# Design review: a minibinder for an archaeal JAB domain protein

The target was a JAB domain-containing protein from Candidatus Methanomassiliicoccus intestinalis. Its site combined an exposed strand edge, a hydrophobic surface built largely from loops, and a neighbouring helix.

Target sequence: MNRKRIWAIDVGLIESFNESAKASSPNEFASAMREENGVLTELVFLPGSIGSFTSATVPLHMLPIDFSLAGTVHSHPGYSNRPSDEDLHLFGSFGKVHIITCMPYDITSWRSYDKDGNEIKLEIVDI

Starting binder, 85 residues: QLEENLTPEEREDLREDYRDLLGQAFLVFPGAKTVTFEIDGVNFTANSSPKSQLKAVEEALDYIFAKKLFVPAEKPAYQITVIAN

Modelled complex:
């Protein structure tokens, strides 16, 4: 079991999610994030839809579960990086740390939240 | 059973691991109309809404831990089936 607290974020990750948000604007960008030793390090592209099946029935352990996923990041097309009710529901379903970035999509325009939607502070590191 | 050997902290950590495992099912099947967790013959179904997904995860977790059906998260195999439609 991984019990490490998420305490930091790599500056390169912030640059990456903000560039992705700019490229997606005015559409929202969303991704999972990987951690290493309590540091958020990189985006993880979510799998594509498998909705062409009439059904999929699999034991939980056979899903492509990634235990290094620490949470999610998404962008808002406006100037608010505060969570909506839908965001709070998603935060509650998965992950330890969640980031919302907003316009102008820079080093200052993001916030981080725990699974309950409480704002948390992450140190910015350069690794 | 594993719960008999777990501290309260270990049990809470295991619950969070199960939450993350169940929650990743929605990431794997993002286009599904429904996702169901079948646990010991009992179904917990979510539609595509975030609220429904949270409710299904929470109800499944409550059931798993009330019935003491948990195993270490890295070996969750035999008790939980994911059904996506």
């Amino acid at each position: 079991m991984n019990r490490k607290r998420i305490w930091a974020i790599d500056v390169g990750l912030i640059e990456s999610f903000n560039e992705s948000a700019k490229a997606s604007s005015p559409n929202e960008f969303a991704s999972a994030m990987r951690e290493e030793n309590g540091v958020l390090t990189e985006l993880v592209f979510l799998p594509g839809s498998i909705g062409s099946f009439t059904s999929a029935t699999v034991p939980l352990h056979m899903l492509p579960i990634d235990f290094s996923l620490a949470g999610t990041v998404h962008s808002h097309p406006g100037y608010s990086n505060r969570p909506s009710d839908e965001d709070l529901h998603l935060f509650g379903s998965f992950g330890k740390v969640h980031i919302i970035t907003c316009m102008p999509y820079d080093i200052t325009s993001w916030r981080s939240y725990d699974k309950d939607g409480n704002e948390i502070k992450l140190e910015i590191v350069d690794i | 059973q594993l719960e008999e050997n777990l501290t309260p902290e270990e049990r809470e950590d295991l619950r969070e691991d199960y939450r993350d495992l169940l929650g990743q099912a929605f990431l794997v099947f993002p286009g599904a109309k429904t996702v169901t967790f079948e646990i010991d013959g009992v179904n917990f179904t979510a539609n595509s809404s975030p609220k429904s997904q949270l409710k299904a995860v929470e109800e499944a977790l409550d059931y798993i831990f009330a019935k003491k059906l948990f195993v270490p998260a890295e070996k969750p195999a035999y008790q939980i089936t994911v059904i996506a439609n």

All structures and binding effects described here were computed, and none was measured. Target residues are labelled as such; all others belong to the binder.

At the start, the binder's first helix laid Leu21, Gln24, Leu27 and Val28 across target Leu46, Pro64, Ile65, Phe67 and Phe94. Its second helix met the target helix around His89, and its third strand paired with the target backbone from Ala56 to Leu60. Each design was made from the best one so far, called the parent sequence, and its edits were carried forward only if it came out ahead.

## The first helix and hydrophobic surface

Design 1 changed Tyr18 to Asn, Val28 to Leu and Tyr78 to Ile. Only Val28 had a steady contact, with target Pro64. Predicted binding improved, and this became the parent sequence. Leu28 also reached target Pro47 and Leu63, while Asp20 gained a salt bridge to target Lys96. The longer leucine may have filled the hydrophobic surface better, though its share of the gain was not isolated.

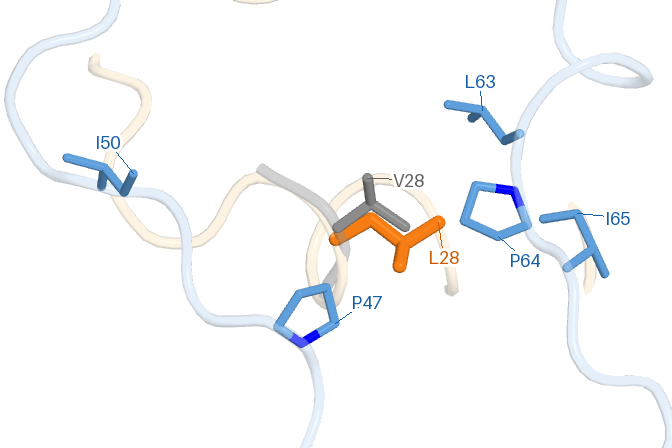
Val28 to Leu near target Pro47, Leu63 and Pro64, with the old side chain gray, the new one orange and target residues blue. Each close-up shows one of several predicted models, with close polar atoms joined by dashes; a bond that most other predictions lack is treated as absent in the text.

Design 2 changed Leu21 to Phe, Leu22 to Met and Leu28 to Pro. Leu21 had rested on target Leu60, Ile65 and Phe67, Leu22 had grazed target Leu60, and Leu28 had held the contacts just described. The variant was predicted to bind far less avidly than the parent sequence, and could not be placed reliably. Proline may have distorted the helix end, or phenylalanine crowded the interface.

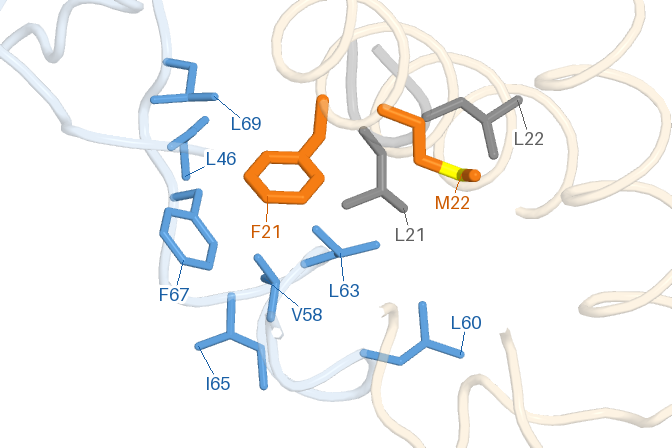
Leu21 to Phe and Leu22 to Met near target Leu60, Ile65 and Phe67.

Design 3 changed only Ala25 to Ile, at a position without steady target contact. With this edit, the binder was expected to bind much less tightly. No dependable complex emerged, so contacts could not explain the loss.

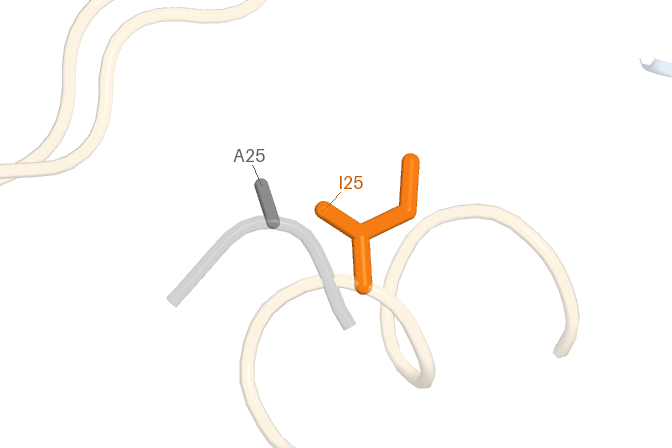
Ala25 to Ile, with no target residue close enough to draw.

Design 4 changed Asp17 to Ser, Leu27 to Phe, Pro30 to Ser and Asn85 to Leu. Leu27 had lain against target Leu46 and Phe94, and Pro30 against target Gly48 and Ser49; the other two were peripheral. The parent sequence remained the better predicted binder by far. Phe27 kept the same partners, Ser30 hydrogen-bonded to the backbone of target Pro47, the strand pairing shifted and Asp20 lost its salt bridge. Removing proline may have loosened the loop after the helix.

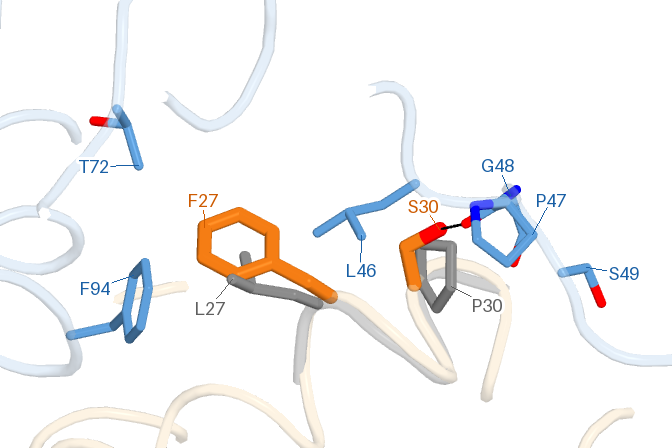
Leu27 to Phe and Pro30 to Ser near target Leu46, Pro47 and Phe94.

## The two helices and their target partners

Design 5 changed Gly23 to Leu, Gln53 to Thr and Glu74 to Met. Gly23 had brushed target Ser93 and Phe94, Gln53 target Leu90 and Ser93, and Glu74 target Phe67. The edits yielded a binder modelled to grip far less firmly, with no trustworthy placement. Possibly leucine found no room where glycine had faced the target.

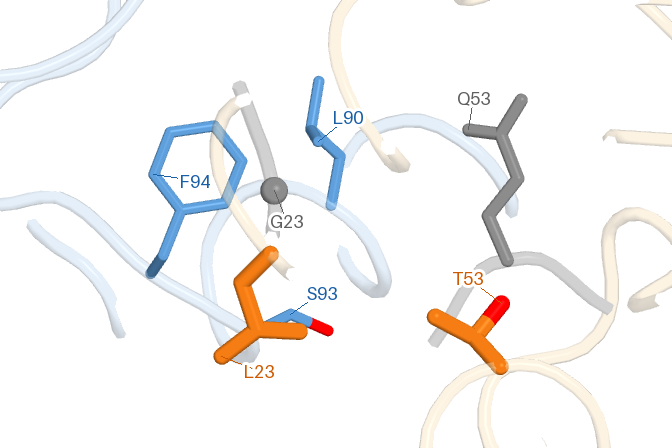
Gly23 to Leu and Gln53 to Thr near target Leu90, Ser93 and Phe94.

Design 6 changed Glu16 to Ala, Ala32 to Arg, Leu54 to Ala and Pro76 to Ile. Glu16 had contacted target Lys115, Leu54 target His89, Gly92 and Ser93, and Pro76 target His61; Ala32 had skimmed target Phe53. The variant was dropped, with much worse predicted binding. Positions 16 and 76 disengaged, while Arg32 and Ala54 made only glancing contact. Alanine was probably too short to cover the target helix, one of several possible costs.

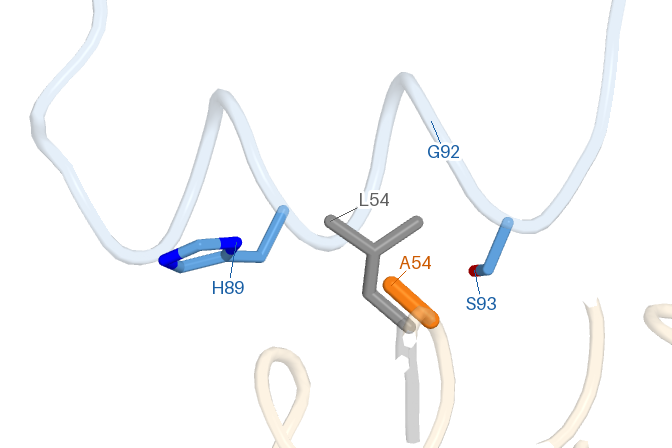
Leu54 to Ala near target His89, Gly92 and Ser93.

Design 7 changed only Glu58 to Lys, a second-helix position with no steady target contact. Computed binding improved, and Lys58 joined the parent sequence. It made no steady contact either, so the gain went unexplained by contacts; the charge reversal may have helped longer-range electrostatics or the binder's own fold.

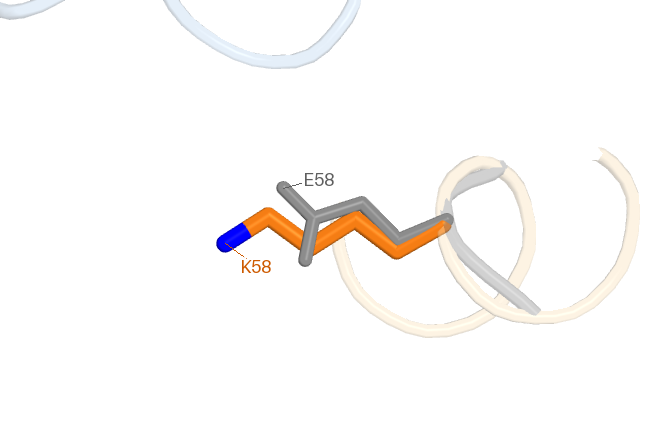
Glu58 to Lys, with no target residue near enough to show.

Design 8 changed Asp13 to Glu, Gln24 to Phe and Leu27 to Phe. Asp13 had formed a salt bridge with target Arg3. Gln24 had hydrogen-bonded to the backbone of target Asp66 and, like Leu27, leaned on target Phe94. The variant was predicted to bind far less avidly. The binder shifted, both new rings reached target Thr72, the salt bridge disappeared and Arg19 lost hydrogen bonds to target Phe91 and Gly92. The added bulk plausibly displaced these polar anchors.

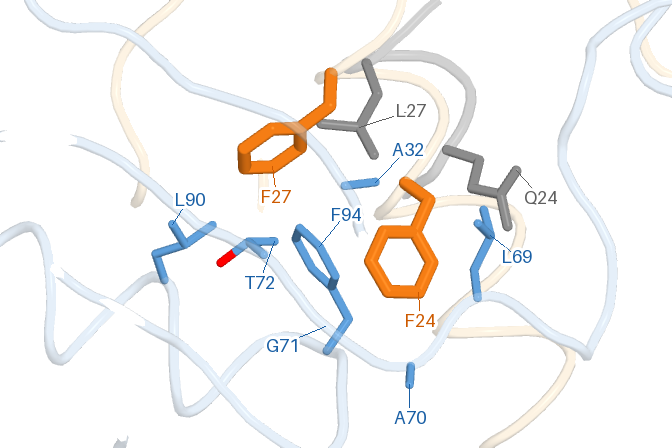
Gln24 to Phe and Leu27 to Phe near target Leu69, Thr72, Leu90 and Phe94.

Design 9 repeated Ala25 to Ile, now alongside Lys58; the alanine still lacked a steady contact. The binder was expected to bind about as tightly, and the parent sequence stayed. Ile25 reached target Leu60 while Val82 lost it, perhaps an even trade. The contrast with design 3 suggested that this edit's effect depended on context.

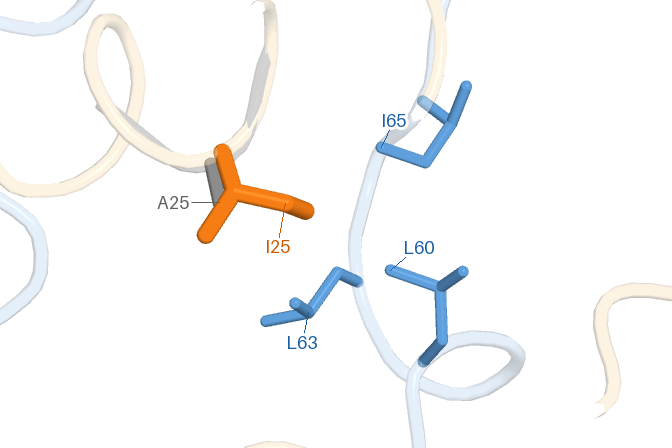
Ala25 to Ile near target Leu60, Leu63 and Ile65.

Design 10 changed Leu21 to His, Lys51 to Leu and Leu54 to His. Leu21 had touched target Ile65 and Phe67, and the other two had shared target His89. In the prediction, the parent sequence was roughly matched, and it was retained. All three positions kept their partners, and His54 added a hydrogen bond to target His89. Histidine's flat ring apparently could stand in for leucine here.

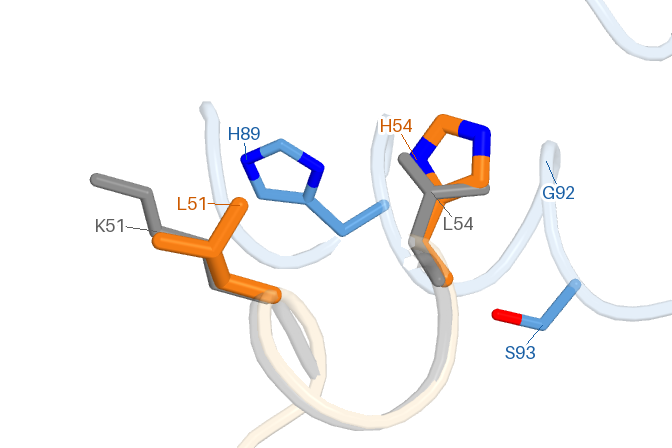
Leu54 to His and Lys51 to Leu near target His89, Gly92 and Ser93.

Design 11 changed Leu28 to Val, Pro50 to Ile and Ile83 to Val. Leu28 had sat against target Leu63 and Pro64, and Pro50 against target Glu86 and Leu90; Ile83 had grazed the target strand. The resulting binder was modelled to grip far less firmly, and its position was uncertain. Shortening residue 28 or losing proline's rigidity in the second helix could have been responsible.

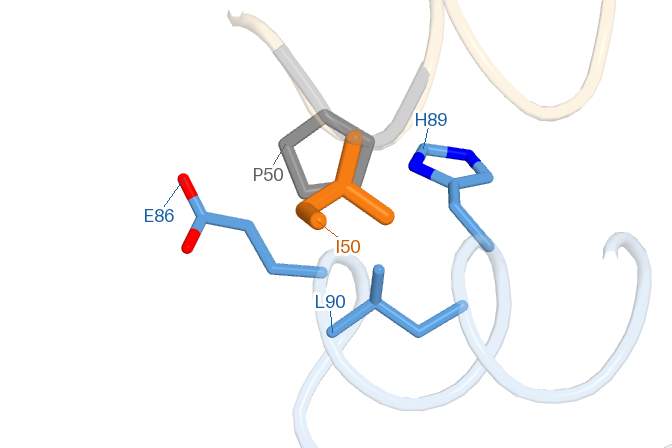
Pro50 to Ile near target Glu86, His89 and Leu90, with the variant laid onto the earlier design's pose.

## The strand edge and adjoining surface

Design 12 changed Lys51 to Glu, Glu74 to Asp, Ile83 to Val and Ala84 to Arg. Lys51 had touched target His89, and Ala84 had paired with target Ala56; the others made marginal contacts. The variant brought no clear predicted gain or loss and was set aside. Glu51 kept its partner, while the strand slid so that Arg84 paired with target Thr54 and Ile78 with target Leu60. Either register seemed able to satisfy the target's backbone edge.

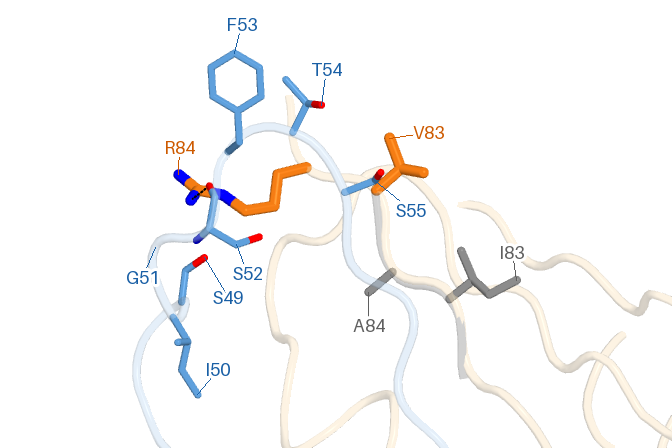
Ala84 to Arg and Ile83 to Val near target Ser52, Thr54 and Ser55, with the old binder laid onto the new pose.

Design 13 changed Ala25 to Ile, Thr34 to Ser, Ile64 to Met and Gln79 to Glu. Gln79 had brushed target Pro59, and the rest had no steady contact. Predicted binding improved, and all four edits entered the parent sequence. Ile25 met target Leu60 and Glu79 met target Thr57, with the strand in the register that paired Ile78 with target Leu60. Better burial of that leucine may have helped, although Ile25 alone had brought no gain.

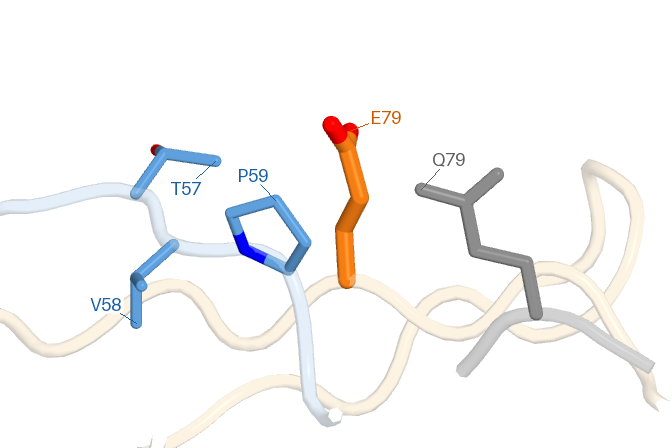
Gln79 to Glu near target Thr57, Val58 and Pro59, with the old binder laid onto the new pose.

Design 14 changed Asn18 to Tyr, Ile25 to Ala, Leu28 to Val and Ile78 to Tyr, restoring the starting residues. Both isoleucines had contacted target Leu60, Leu28 had touched target Pro64, and Asn18 had no steady partner. The variant was predicted to bind much less avidly. Val28 kept its contact, but Ala25 and Tyr78 made none, supporting the idea that covering target Leu60 mattered.

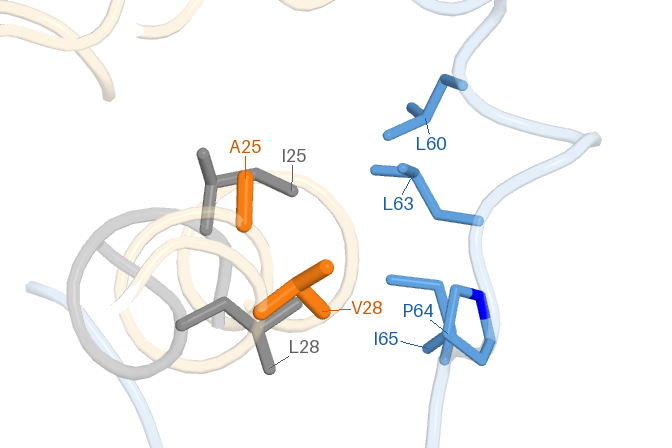
Leu28 to Val and Ile25 to Ala near target Leu60, Leu63 and Pro64.

Design 15 changed Asp20 to Leu, Ile78 to Val, Val82 to Arg and Ile83 to Leu. Asp20 had engaged target Phe94, Gly95 and Lys96; Ile78 and Val82 had paired with target Leu60 and Ala56, while Ile83 was peripheral. The binder was expected to bind far less tightly. It docked differently, with Leu20 near target Leu69 and both Val78 and Arg82 disengaged. Losing a salt bridge while putting charge on the strand's hydrophobic face probably undermined the original arrangement.

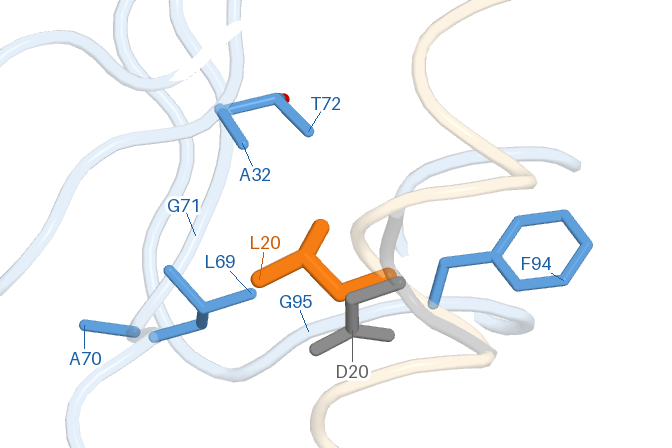
Asp20 to Leu near target Leu69, Ala70, Gly71 and Gly95, with the old binder laid onto the new pose.

Design 16 changed Glu3 to Leu, Leu21 to Ala and Pro76 to Leu. Only Leu21 had steady contacts, with target Leu60, Ile65 and Phe67. The parent sequence was outperformed in predicted binding, and this design replaced it. Leu76 settled on target Leu60, Ala21 only skimmed the old partners, and Leu3 had no steady contact. Added hydrophobic cover from the loop may have outweighed what the helix gave up.

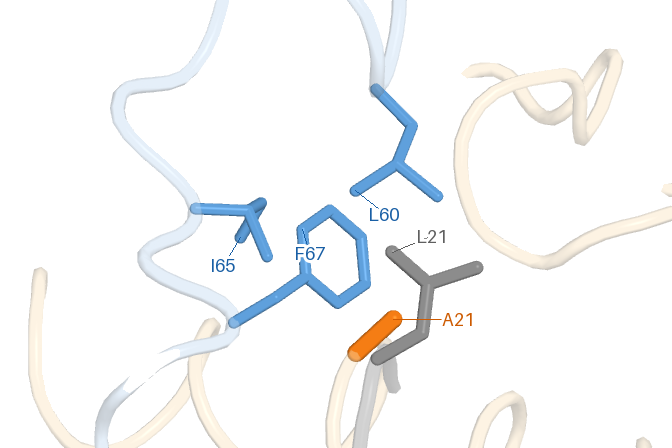
Leu21 to Ala near target Leu60, Ile65 and Phe67.

## The patch around target His89

Design 17 changed Asp13 to Glu, Leu54 to Asp and Ile78 to Tyr. Asp13 had grazed target Met1, Leu54 had engaged target His89, Gly92 and Ser93, and Ile78 had held target Leu60. The edits yielded a far weaker computed grip. Asp54 hydrogen-bonded to target His89 but lost the backbone bond to target Ser93, Tyr78 moved to target His61, and Glu13 made no steady contact. Burying a carboxylate and losing strand pairing were both plausible costs.

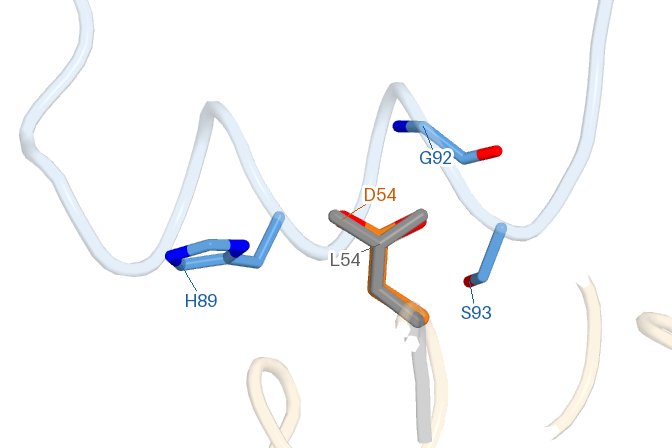
Leu54 to Asp near target His89, Gly92 and Ser93.

Design 18 changed Glu16 to Tyr, Ile25 to Phe and Pro50 to Asn. Glu16 had touched target Lys115, Ile25 target Leu60, and Pro50 target Glu86 and Leu90. The variant was dropped, as predicted binding was much worse. Tyr16 kept its partner and Asn50 added hydrogen bonds to target Glu86, but Phe25 moved to target Leu63 and Asp20 lost its salt bridge. The new bonds apparently did not compensate for the altered packing.

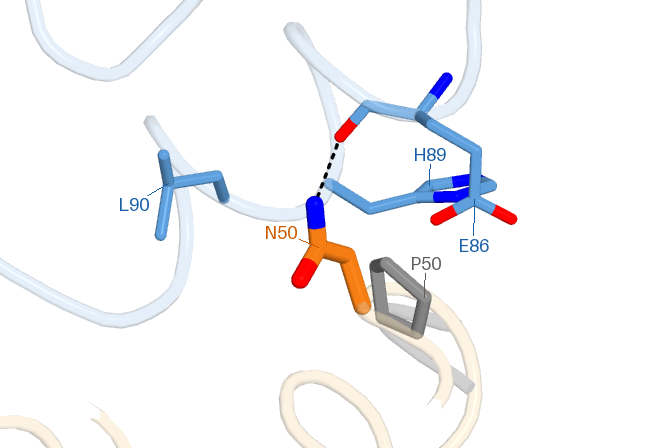
Pro50 to Asn near target Glu86, His89 and Leu90.

Design 19 changed Leu54 to Asp, Glu79 to Ser and Val82 to Ile. Leu54 had lain on the target helix, Glu79 had brushed the target strand, and Val82 had engaged target Phe53 and Ala56. Predicted binding was impaired. Ser79 and Ile82 preserved those contacts, whereas Asp54 again traded the bond to target Ser93 for one to target His89, making it the likeliest, though unproven, cause.

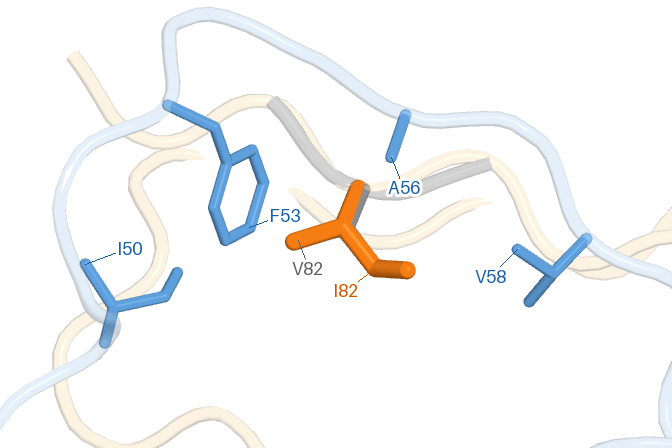
Val82 to Ile near target Ile50, Phe53, Ala56 and Val58.

## The whole interface

Design 16 was the best overall, with a confidently modelled interface and far better predicted binding than the start. It carried Leu3, Asn18, Ala21, Ile25, Leu28, Ser34, Lys58, Met64, Leu76, Ile78 and Glu79 as its changes.

Final sequence: QLLENLTPEEREDLREDNRDALGQIFLLFPGAKSVTFEIDGVNFTANSSPKSQLKAVKEALDYMFAKKLFVPAEKLAIEITVIAN

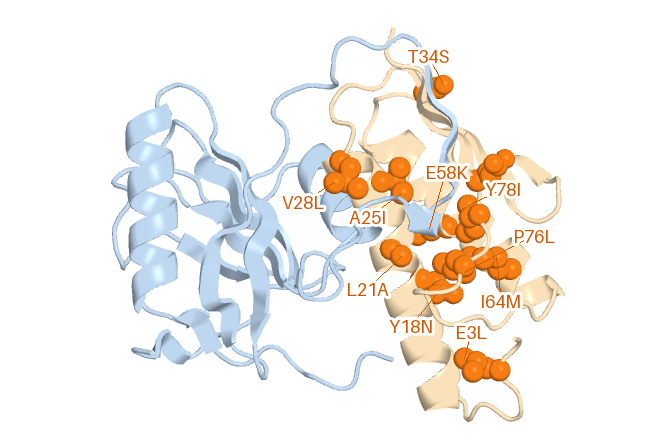
The final complex, with the target pale blue, the binder pale orange and side chains that differ from the start as orange spheres.

The predictions favored aliphatic side chains around target Leu60, supplied by Ile25, Leu76, Ile78 and Ile80, with binder positions 78, 80, 82 and 84 pairing along the target backbone. Leu27, Leu28, Phe29 and Pro30 covered the adjoining hydrophobic loops. Arg19, Asp20 and Gln24 provided polar anchors to the target backbone, with Asp20 also bridging to target Lys96. Against the target helix, the favored designs kept Pro50 and Leu54, with histidine tolerated at 54. Positions 21 and 51 were permissive, and Lys58, outside the interface, was the only edit to help on its own.

The predictions disfavored designs with phenylalanine at 21, 24, 25 or 27, leucine at 20 or 23, proline or valine at 28, alanine or aspartate at 54, tyrosine at 78, arginine at 82, or replacements for Pro30 or Pro50. Those edits all came in groups, so each was a warning rather than an isolated cause. Overall, the models favored close aliphatic packing and intact polar anchors over added aromatic bulk.